The target is a protein with a glyoxalase/fosfomycin resistance/dioxygenase domain, from the Pentapetalae group of flowering plants. Its binding site consists mainly of strands, including one near the start of the chain, and the loops around them.

The target sequence, which may cover just one domain, is: MAAASFRWILQLHKDVPKAARFYSEGLDFTLNVCTLRWAELQSGPLKLALMQSPSDHVVQNGNSSLLSFTVTDINSAVTKLMALGAELDGSIKYEIHGKVAAMRCIDGHMLGLYEPA

The starting design is a minibinder of 67 residues: DNEEFGLIVVFDVKKKGLDEFIEELREFAKKYGMEFEVLKVEKESEDELLLYTIFIISKEDYFKLTQ

Backbone model:
Amino acid sequence: MAAASFRWILQLHKDVPKAARFYSEGLDFTLNVCTLRWAELQSGPLKLALMQSPSDHVVQNGNSSLLSFTVTDINSAVTKLMALGAELDGSIKYEIHGKVAAMRCIDGHMLGLYEPA
Amino acid sequence: DNEEFGLIVVFDVKKKGLDEFIEELREFAKKYGMEFEVLKVEKESEDELLLYTIFIISKEDYFKLTQ
């Protein structure tokens, strides 16, 4: 008798097909739906929807999201994502349990990358 | 300096349980120091709604939680 269940994490983007390609090619999301104004992607249990936003004021100026992903090889992931238009924010850092990076992506969203030890 | 992250989360919600669920999310946000807003509610079917929410946290607080 669940009253609610998770449907999507939602991101606003100016260029939905470009953002969809970024996630599908860069982070191996499965692309299930893609139109000019809407896309649906999936990576395991994560359902990601992309919606075209012609105006930054509809949702809020604080719409920069941060999603974090586990990757097998952080150097390869950073290189691949940069080729798709992301920028590395600072440097790859070594933590106790692995390597971490932050990337600035298209339309102001952030990504965290984690390579386990 | 005061950079913030926002996460838009969409839920399927039964019409009957909507207000109760919103209050649960609001209490969750308060517990973790997040701002919470309901962006809109859309009717998906007769008794099913889509609830669009946003959770906002400062960059500093976010990294505290991930440690």

Nothing here is measured; every structure and every effect on binding is predicted. Each variant makes replacements in the working design, meaning the best binder so far, and is compared with it.

Is the T66->V variant predicted to bind more or less avidly than the starting design? About equally, so the replacement is not kept. Position 66 lies in the binder's second helix, where neither threonine nor the similarly sized valine makes a steady contact with the target in this design.

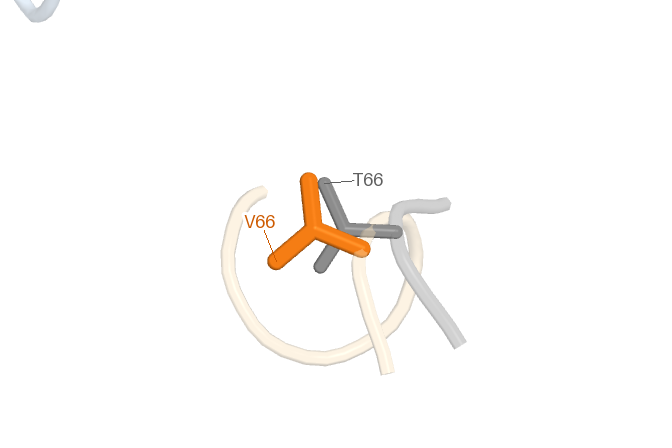
T66->V is shown with the old side chain gray and the new one orange; target residues, blue in close-ups, are too distant to appear here. The close-ups each come from a single predicted structure, whose polar contacts are dashed; only those that persist from model to model count as bonds in the text.

Does E3->F/E4->Y/L7->V/Y62->A gain or lose affinity? It loses predicted affinity and is set aside. In the working design, L7 of the first strand rests against target I9, while Y62 of the second helix meets target L66 and hydrogen-bonds to S68. Binder E4 only grazes target S64, and binder E3 has no steady partner. Shortening L7 and Y62 may remove useful contact, but the variant cannot be placed reliably on the target, so the cause stays open.

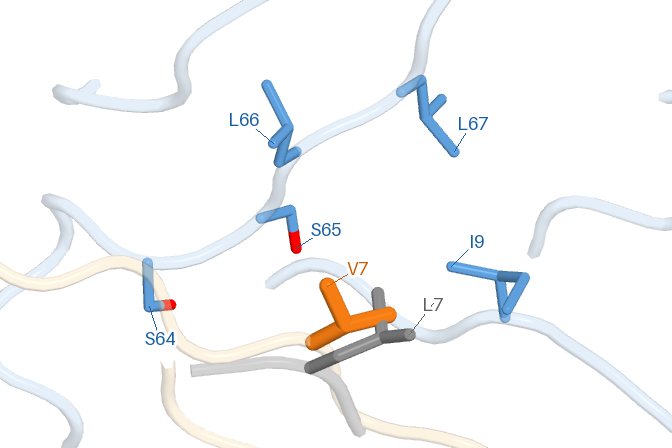
L7->V is shown with target I9, S64, S65, L66 and L67.

Would F5->I outcompete the working design? No, it is predicted to lose. F5, in the binder's first strand, lies against target L66 and M110. Isoleucine keeps L66 and meets S65 but no longer reaches M110, which suggests that the larger aromatic ring spans this hydrophobic patch better.

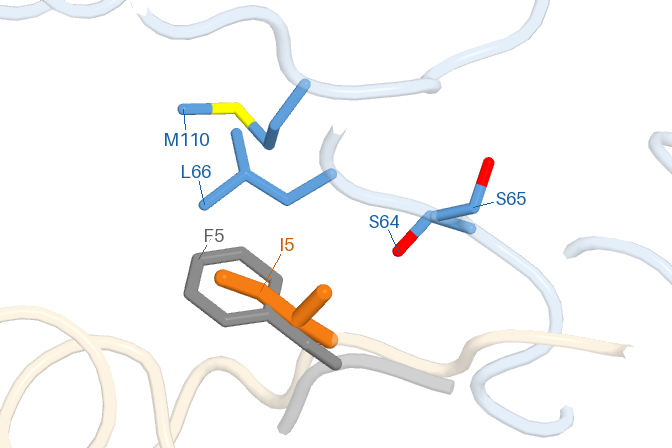
F5->I is shown with target S64, S65, L66 and M110.

Is E3->R/I8->M/F11->Y/F21->N positive, negative or null for affinity? Strongly negative, by prediction, and no dependable complex emerges. Beforehand, binder I8 pairs its backbone with target L10 and leans on it, F11 meets target S5, and F21 of the first helix covers target A4. Binder E3 has no steady contact. A polar asparagine at 21 could disturb both interface and fold, but its effect cannot be separated from the others.

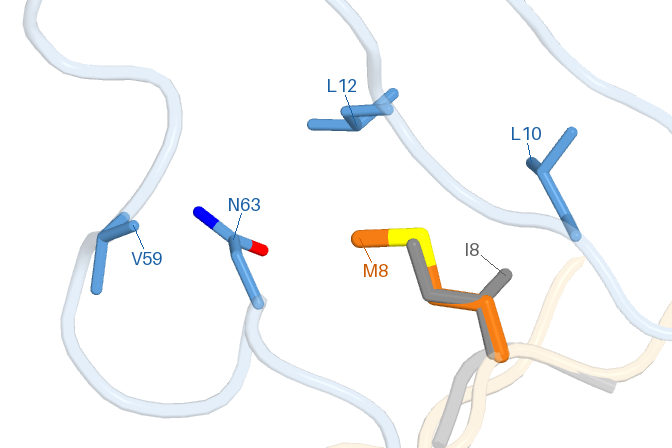
I8->M is shown with target L10, L12, V59 and N63.

Would G6->L/F11->D/D12->E/E37->F be expected to raise or lower binding? Lower it greatly, most likely. The binder's first strand normally makes backbone hydrogen bonds from G6 to target S64 and from D12 to target S5, with F11 alongside and D12 also forming a salt bridge to target R7. Binder E37 has no steady partner. Bulk at 6 or charge at 11 might upset this pairing, though the variant's placement is too uncertain to tell.

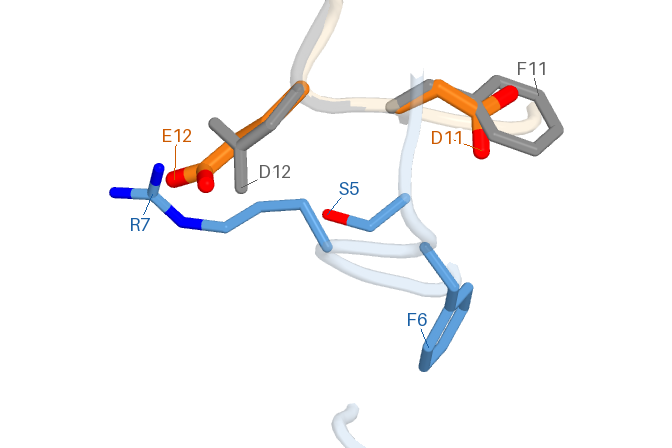
D12->E and F11->D are shown with target S5, F6 and R7, with the variant laid onto the earlier design's pose.

Does L7->N/E48->I bind more or less avidly than the working design? Far more avidly in the prediction, and it becomes the working design. Where leucine lay against target I9, N7 hydrogen-bonds to the backbone of target L66. Position 48, in the third strand, has no steady contact before or after. Binder F5 also gains target S64 and S65, and K59 forms a salt bridge with target D89, although V10 loses its packing against target R7. An amide that satisfies a backbone group is a plausible explanation, but this variant alone cannot divide the credit.

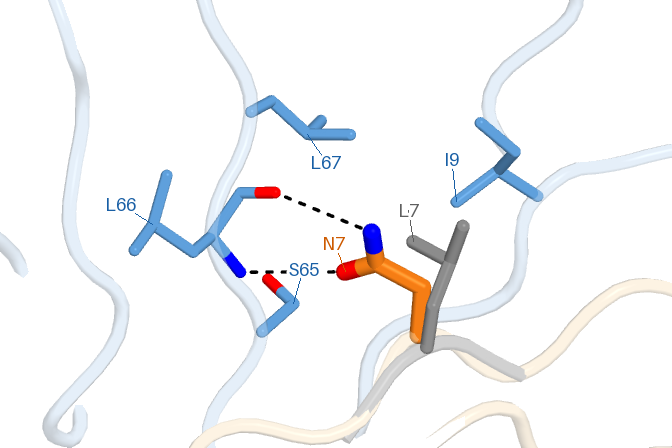
L7->N is shown with target I9, S65, L66 and L67.

Does Y62->H gain or lose affinity? It gains predicted affinity and is carried forward. Histidine keeps the contact with target L66 and a hydrogen bond to S68, while giving up tyrosine's packing against S68 and its bond to that backbone. Next door, binder F63 now reaches target V100. The smaller polar ring may let the second helix settle more favorably.

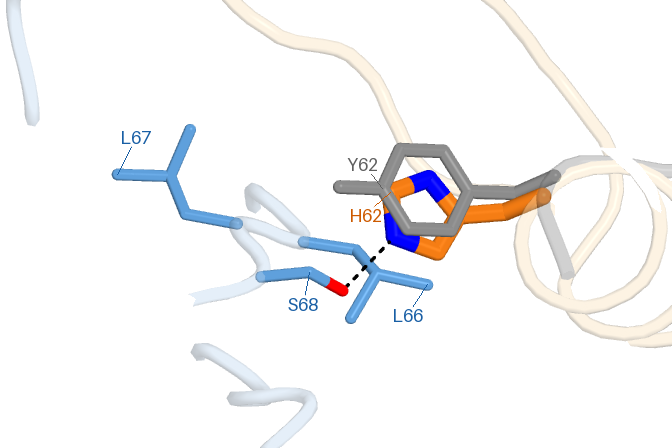
Y62->H is shown with target L66, L67 and S68.

Would K16->E/Y52->F/I54->K/T66->V outcompete the working design? Yes, it is predicted to, and all four replacements are kept. In the third strand, K54 hydrogen-bonds to target N63 and the backbone of N61, where isoleucine had no steady contact, and F52 rests on target L10 as tyrosine did. Binder position 66 goes from brushing target S68 to lying against Y114, while position 16 still has no partner. Binder N7 also gains target S65. Lysine's long polar reach and valine's hydrophobic contact could both help, although T66->V alone made no difference in the starting design.

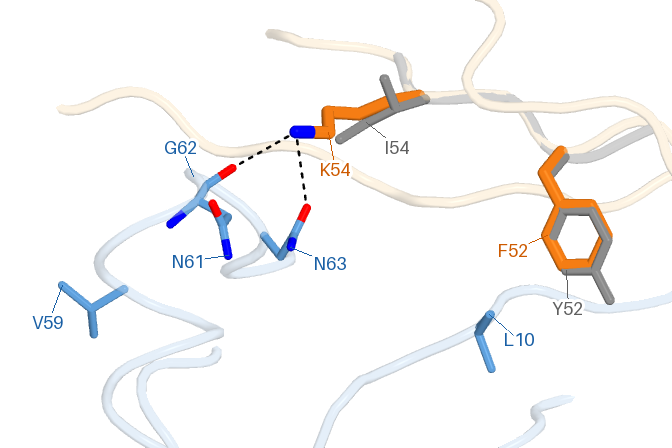
I54->K and Y52->F are shown with target L10, V59, N61, G62 and N63.

Is F5->N/V10->S positive, negative or null for affinity? Strongly negative, the prediction says. The binder shifts: N5 leaves the target's L66 and M110 patch to hydrogen-bond with target L12, D107 and H109, and G6 loses its backbone bond to target S64. Binder S10 keeps the strand pairing but lacks valine's packing against target W8. The new polar bonds apparently do not repay the lost contacts.

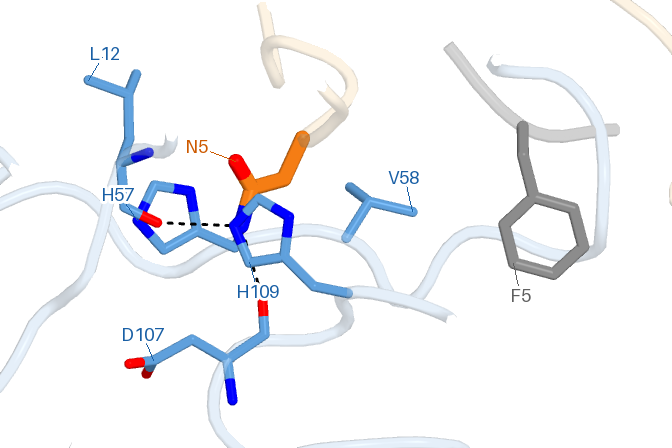
F5->N is shown with target L12, D107 and H109, with the old binder laid onto the new pose.

Would G17->A be expected to raise or lower binding? Neither, most likely, so glycine stays. Both residues at this first-helix position only skim target A3, and the added methyl group finds no new contact.

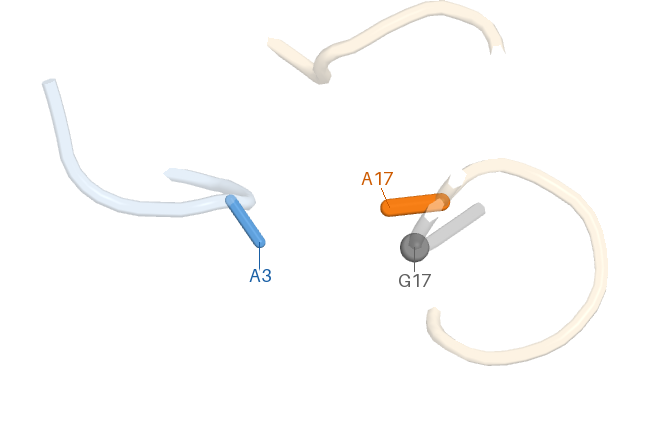
G17->A is shown with target A3.

Does D12->E bind more or less avidly? About equally, as modelled, and aspartate stays. Glutamate preserves the backbone bond to target S5 and the salt bridge to R7, though binder F11 loses target F6 and binder L50 loses target R7. Either acid seems to serve, so this replacement probably does not by itself explain the earlier loss that included it.

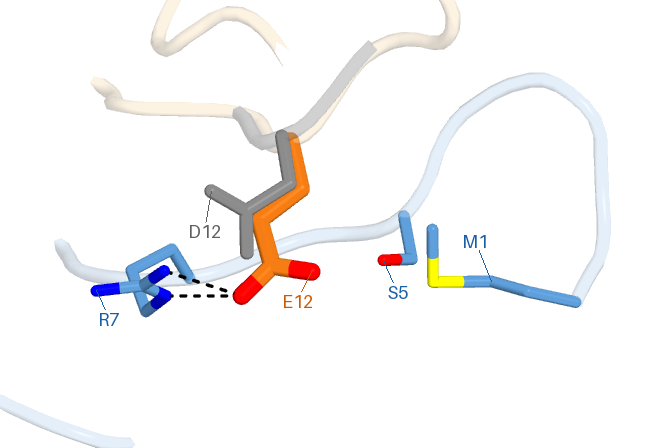
D12->E is shown with target M1, S5 and R7.

Does K59->W/Q67->N gain or lose affinity? It loses a great deal of predicted affinity. In the second helix, tryptophan gives up lysine's salt bridge to target D89 and spreads over target L66, V100, A102, M110 and G112. Meanwhile binder F63 loses L66, A102 and G112, so the new ring seems to displace an existing one. The binder's last residue, 67, makes only glancing contact either way, but a contribution from it is not excluded.

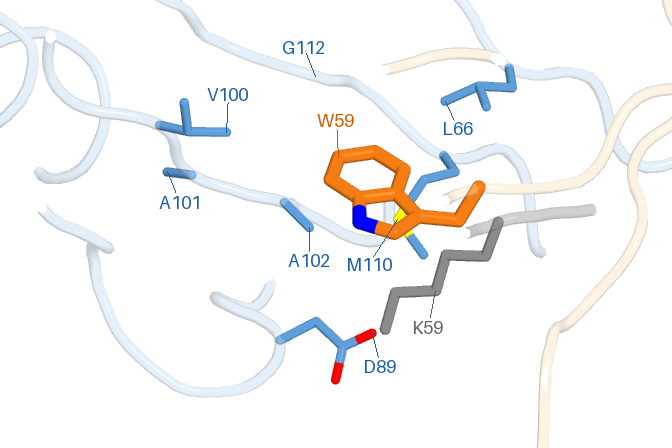
K59->W is shown with target L66, D89, V100, A102, M110 and G112.

Would I8->N/K14->H outcompete the working design? No, it would be expected to lose. Both first-strand positions keep their backbone bonds, but N8 lacks isoleucine's contact with target N63, and H14 no longer lies along target M1 and A3. Side-chain packing appears to add something to strand pairing, though either replacement could be responsible.

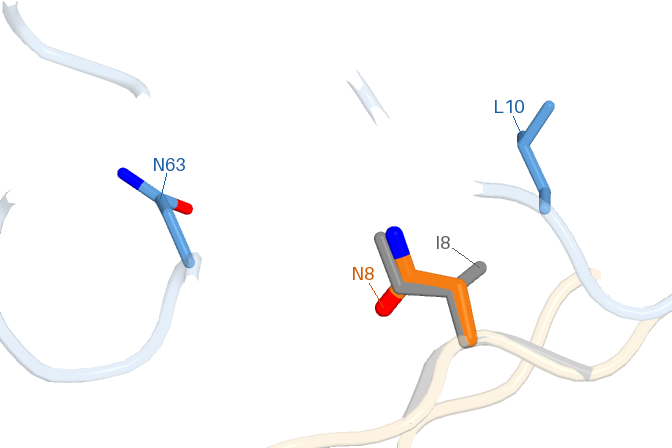
I8->N is shown with target L10 and N63.

Is N7->L positive, negative or null for affinity? Strongly negative, as computed. Leucine returns to target I9 and cannot make asparagine's bond to the L66 backbone. Binder F5 also loses target S64, H62 its bond to target S68, and F63 its contact with target V100. With I48 still present, this reversal isolates the value of N7, whose amide may hold the surrounding interface in place.

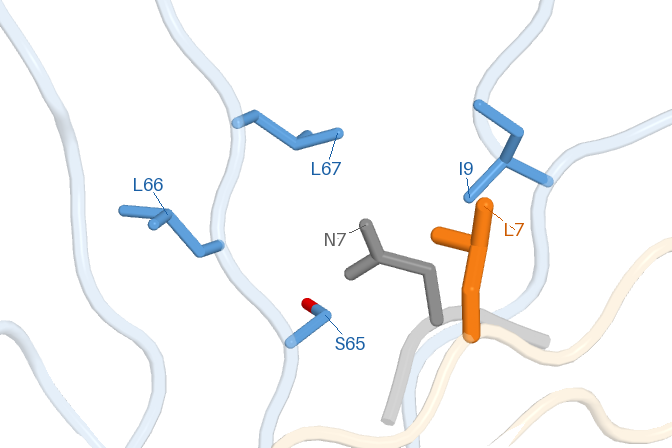
N7->L is shown with target I9, S65, L66 and L67.

Would E3->W/D12->L be expected to raise or lower binding? Lower it sharply, most likely. Binder E3, in a loop, by now forms a salt bridge with target R104, whereas tryptophan finds no steady partner. Leucine at 12 keeps the backbone bond and still touches target R7 but cannot pair with its charge, and binder E44 loses its bridge to R7 too. Leaving these arginines without their acidic partners probably explains the loss.

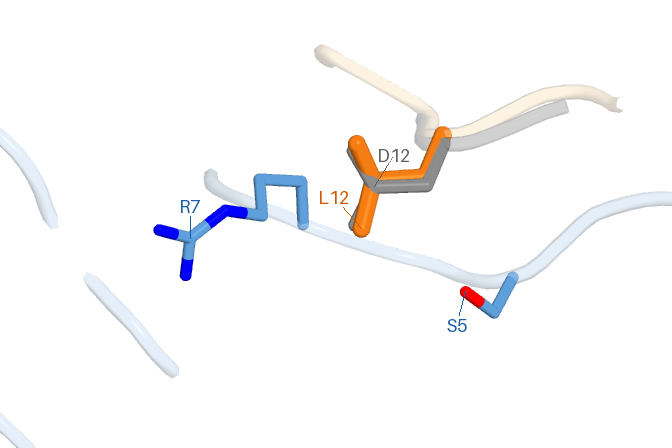
D12->L is shown with target S5 and R7.

Does N7->V/E44->D bind more or less avidly? Far less avidly, by prediction. Valine, like leucine, turns to target I9 and forfeits the bond to the L66 backbone, while binder F5 loses target S65 and K59 loses target M110. D44, in the second strand, retains the salt bridge to target R7, making position 7 the likelier cause.

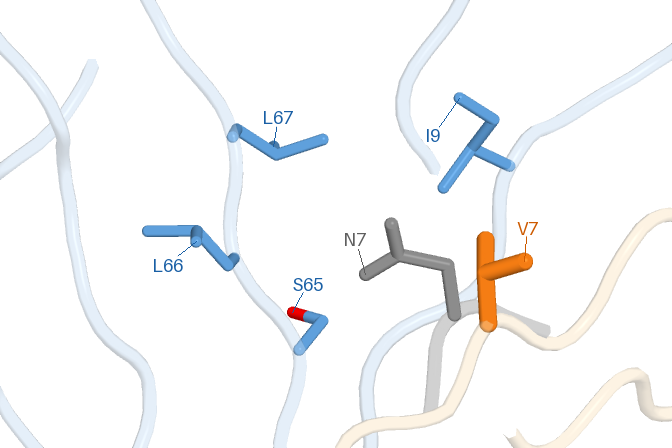
N7->V is shown with target I9, S65, L66 and L67.

Does F5->I/F11->N/H62->I/F63->V gain or lose affinity? It loses heavily in the prediction and has no trustworthy bound arrangement. The rings removed from binder positions 5, 62 and 63 all touched target L66, while F11 lay against target S5 and F6. Isoleucine also cannot reproduce histidine's hydrogen bond to target S68. The losses may accumulate, but their shares are unknown.

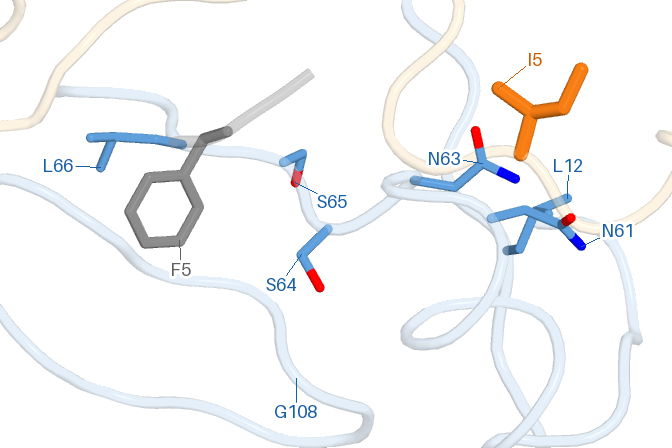
F5->I is shown with target S64, S65, L66 and G108, with the variant laid onto the earlier design's pose.

Would F63->L outcompete the working design? No, it is predicted to lose. From the second helix, phenylalanine covers target L66, V100, A102 and G112, whereas leucine only brushes the last three. Binder V66 also moves from target Y114 to S68. The target's small alanine and glycine probably leave a space that a broad ring fills better.

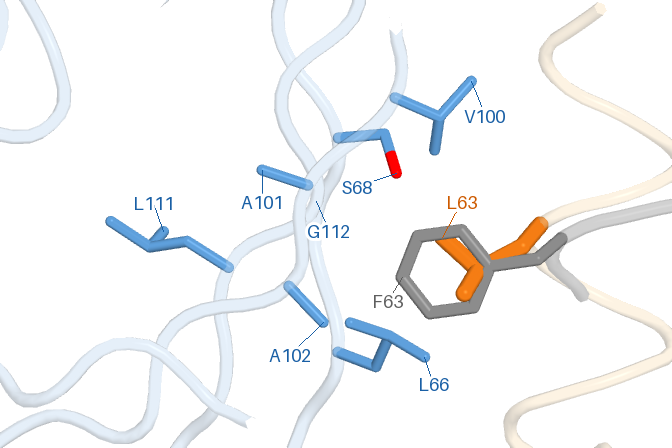
F63->L is shown with target L66, S68, V100, A102 and G112.

Is G6->H/I8->G positive, negative or null for affinity? Strongly negative in the prediction, with no reliable placement. In the working design, G6 and I8 pair their backbones with target S64 and L10, respectively. Histidine may crowd position 6, while glycine at 8 removes the side chain that met target L10 and N63 and may loosen the strand.

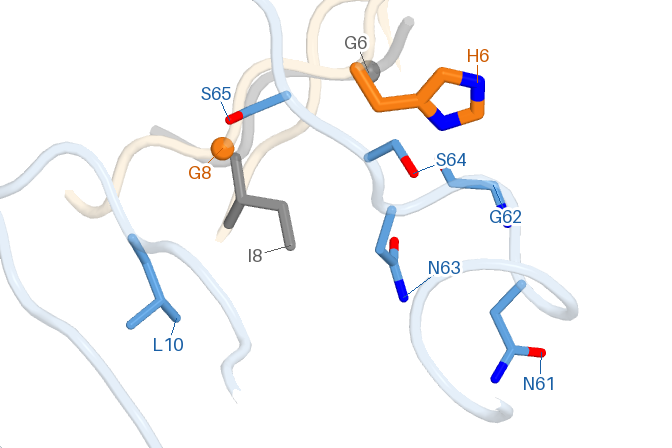
G6->H and I8->G are shown with target L10, N63, S64 and S65, with the variant laid onto the earlier design's pose.

The best design overall carries L7->N/K16->E/E48->I/Y52->F/I54->K/Y62->H/T66->V. It is predicted to bind far better than the starting design, and its interface is modelled with confidence.

Its sequence is: DNEEFGNIVVFDVKKEGLDEFIEELREFAKKYGMEFEVLKVEKESEDILLLFTKFIISKEDHFKLVQ

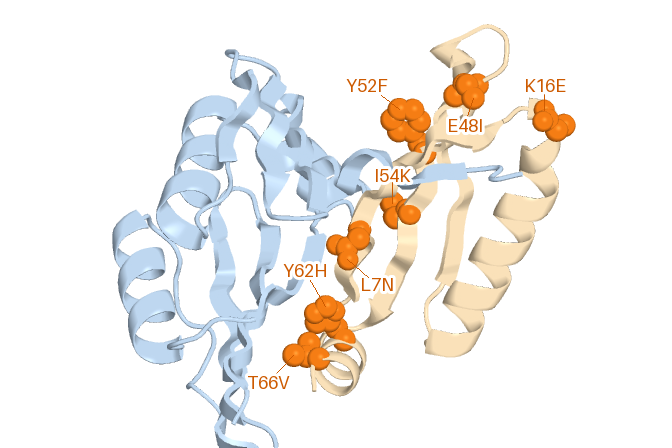
The whole final complex is shown with the target pale blue, the binder pale orange and the side chains that differ from the start as orange spheres.

For this target, the predictions favor a binder strand that pairs with the target backbone between A3 and L10 through positions 8, 10, 12 and 14, and with target S64 through glycine at 6. The clearest side-chain preference is asparagine at 7, bonded to the backbone of target L66. Phenylalanines at 5 and 63 suit the hydrophobic surface around target L66, M110, V100 and A102, and histidine at 62 does better than tyrosine beside target S68. Either acid at 12 suits target R7.

Evidence from combined replacements is less direct, but it supports hydrophobic side chains at binder positions 8, 10 and 11, acids at 3 and 44, and lysines at 14, 54 and 59. The predictions argue against hydrophobic residues at 7, smaller side chains at 5 or 63, and probably against bulk at 6, removing the acids that face the target's arginines, or a large ring at 59 that competes with binder F63 for the same surface.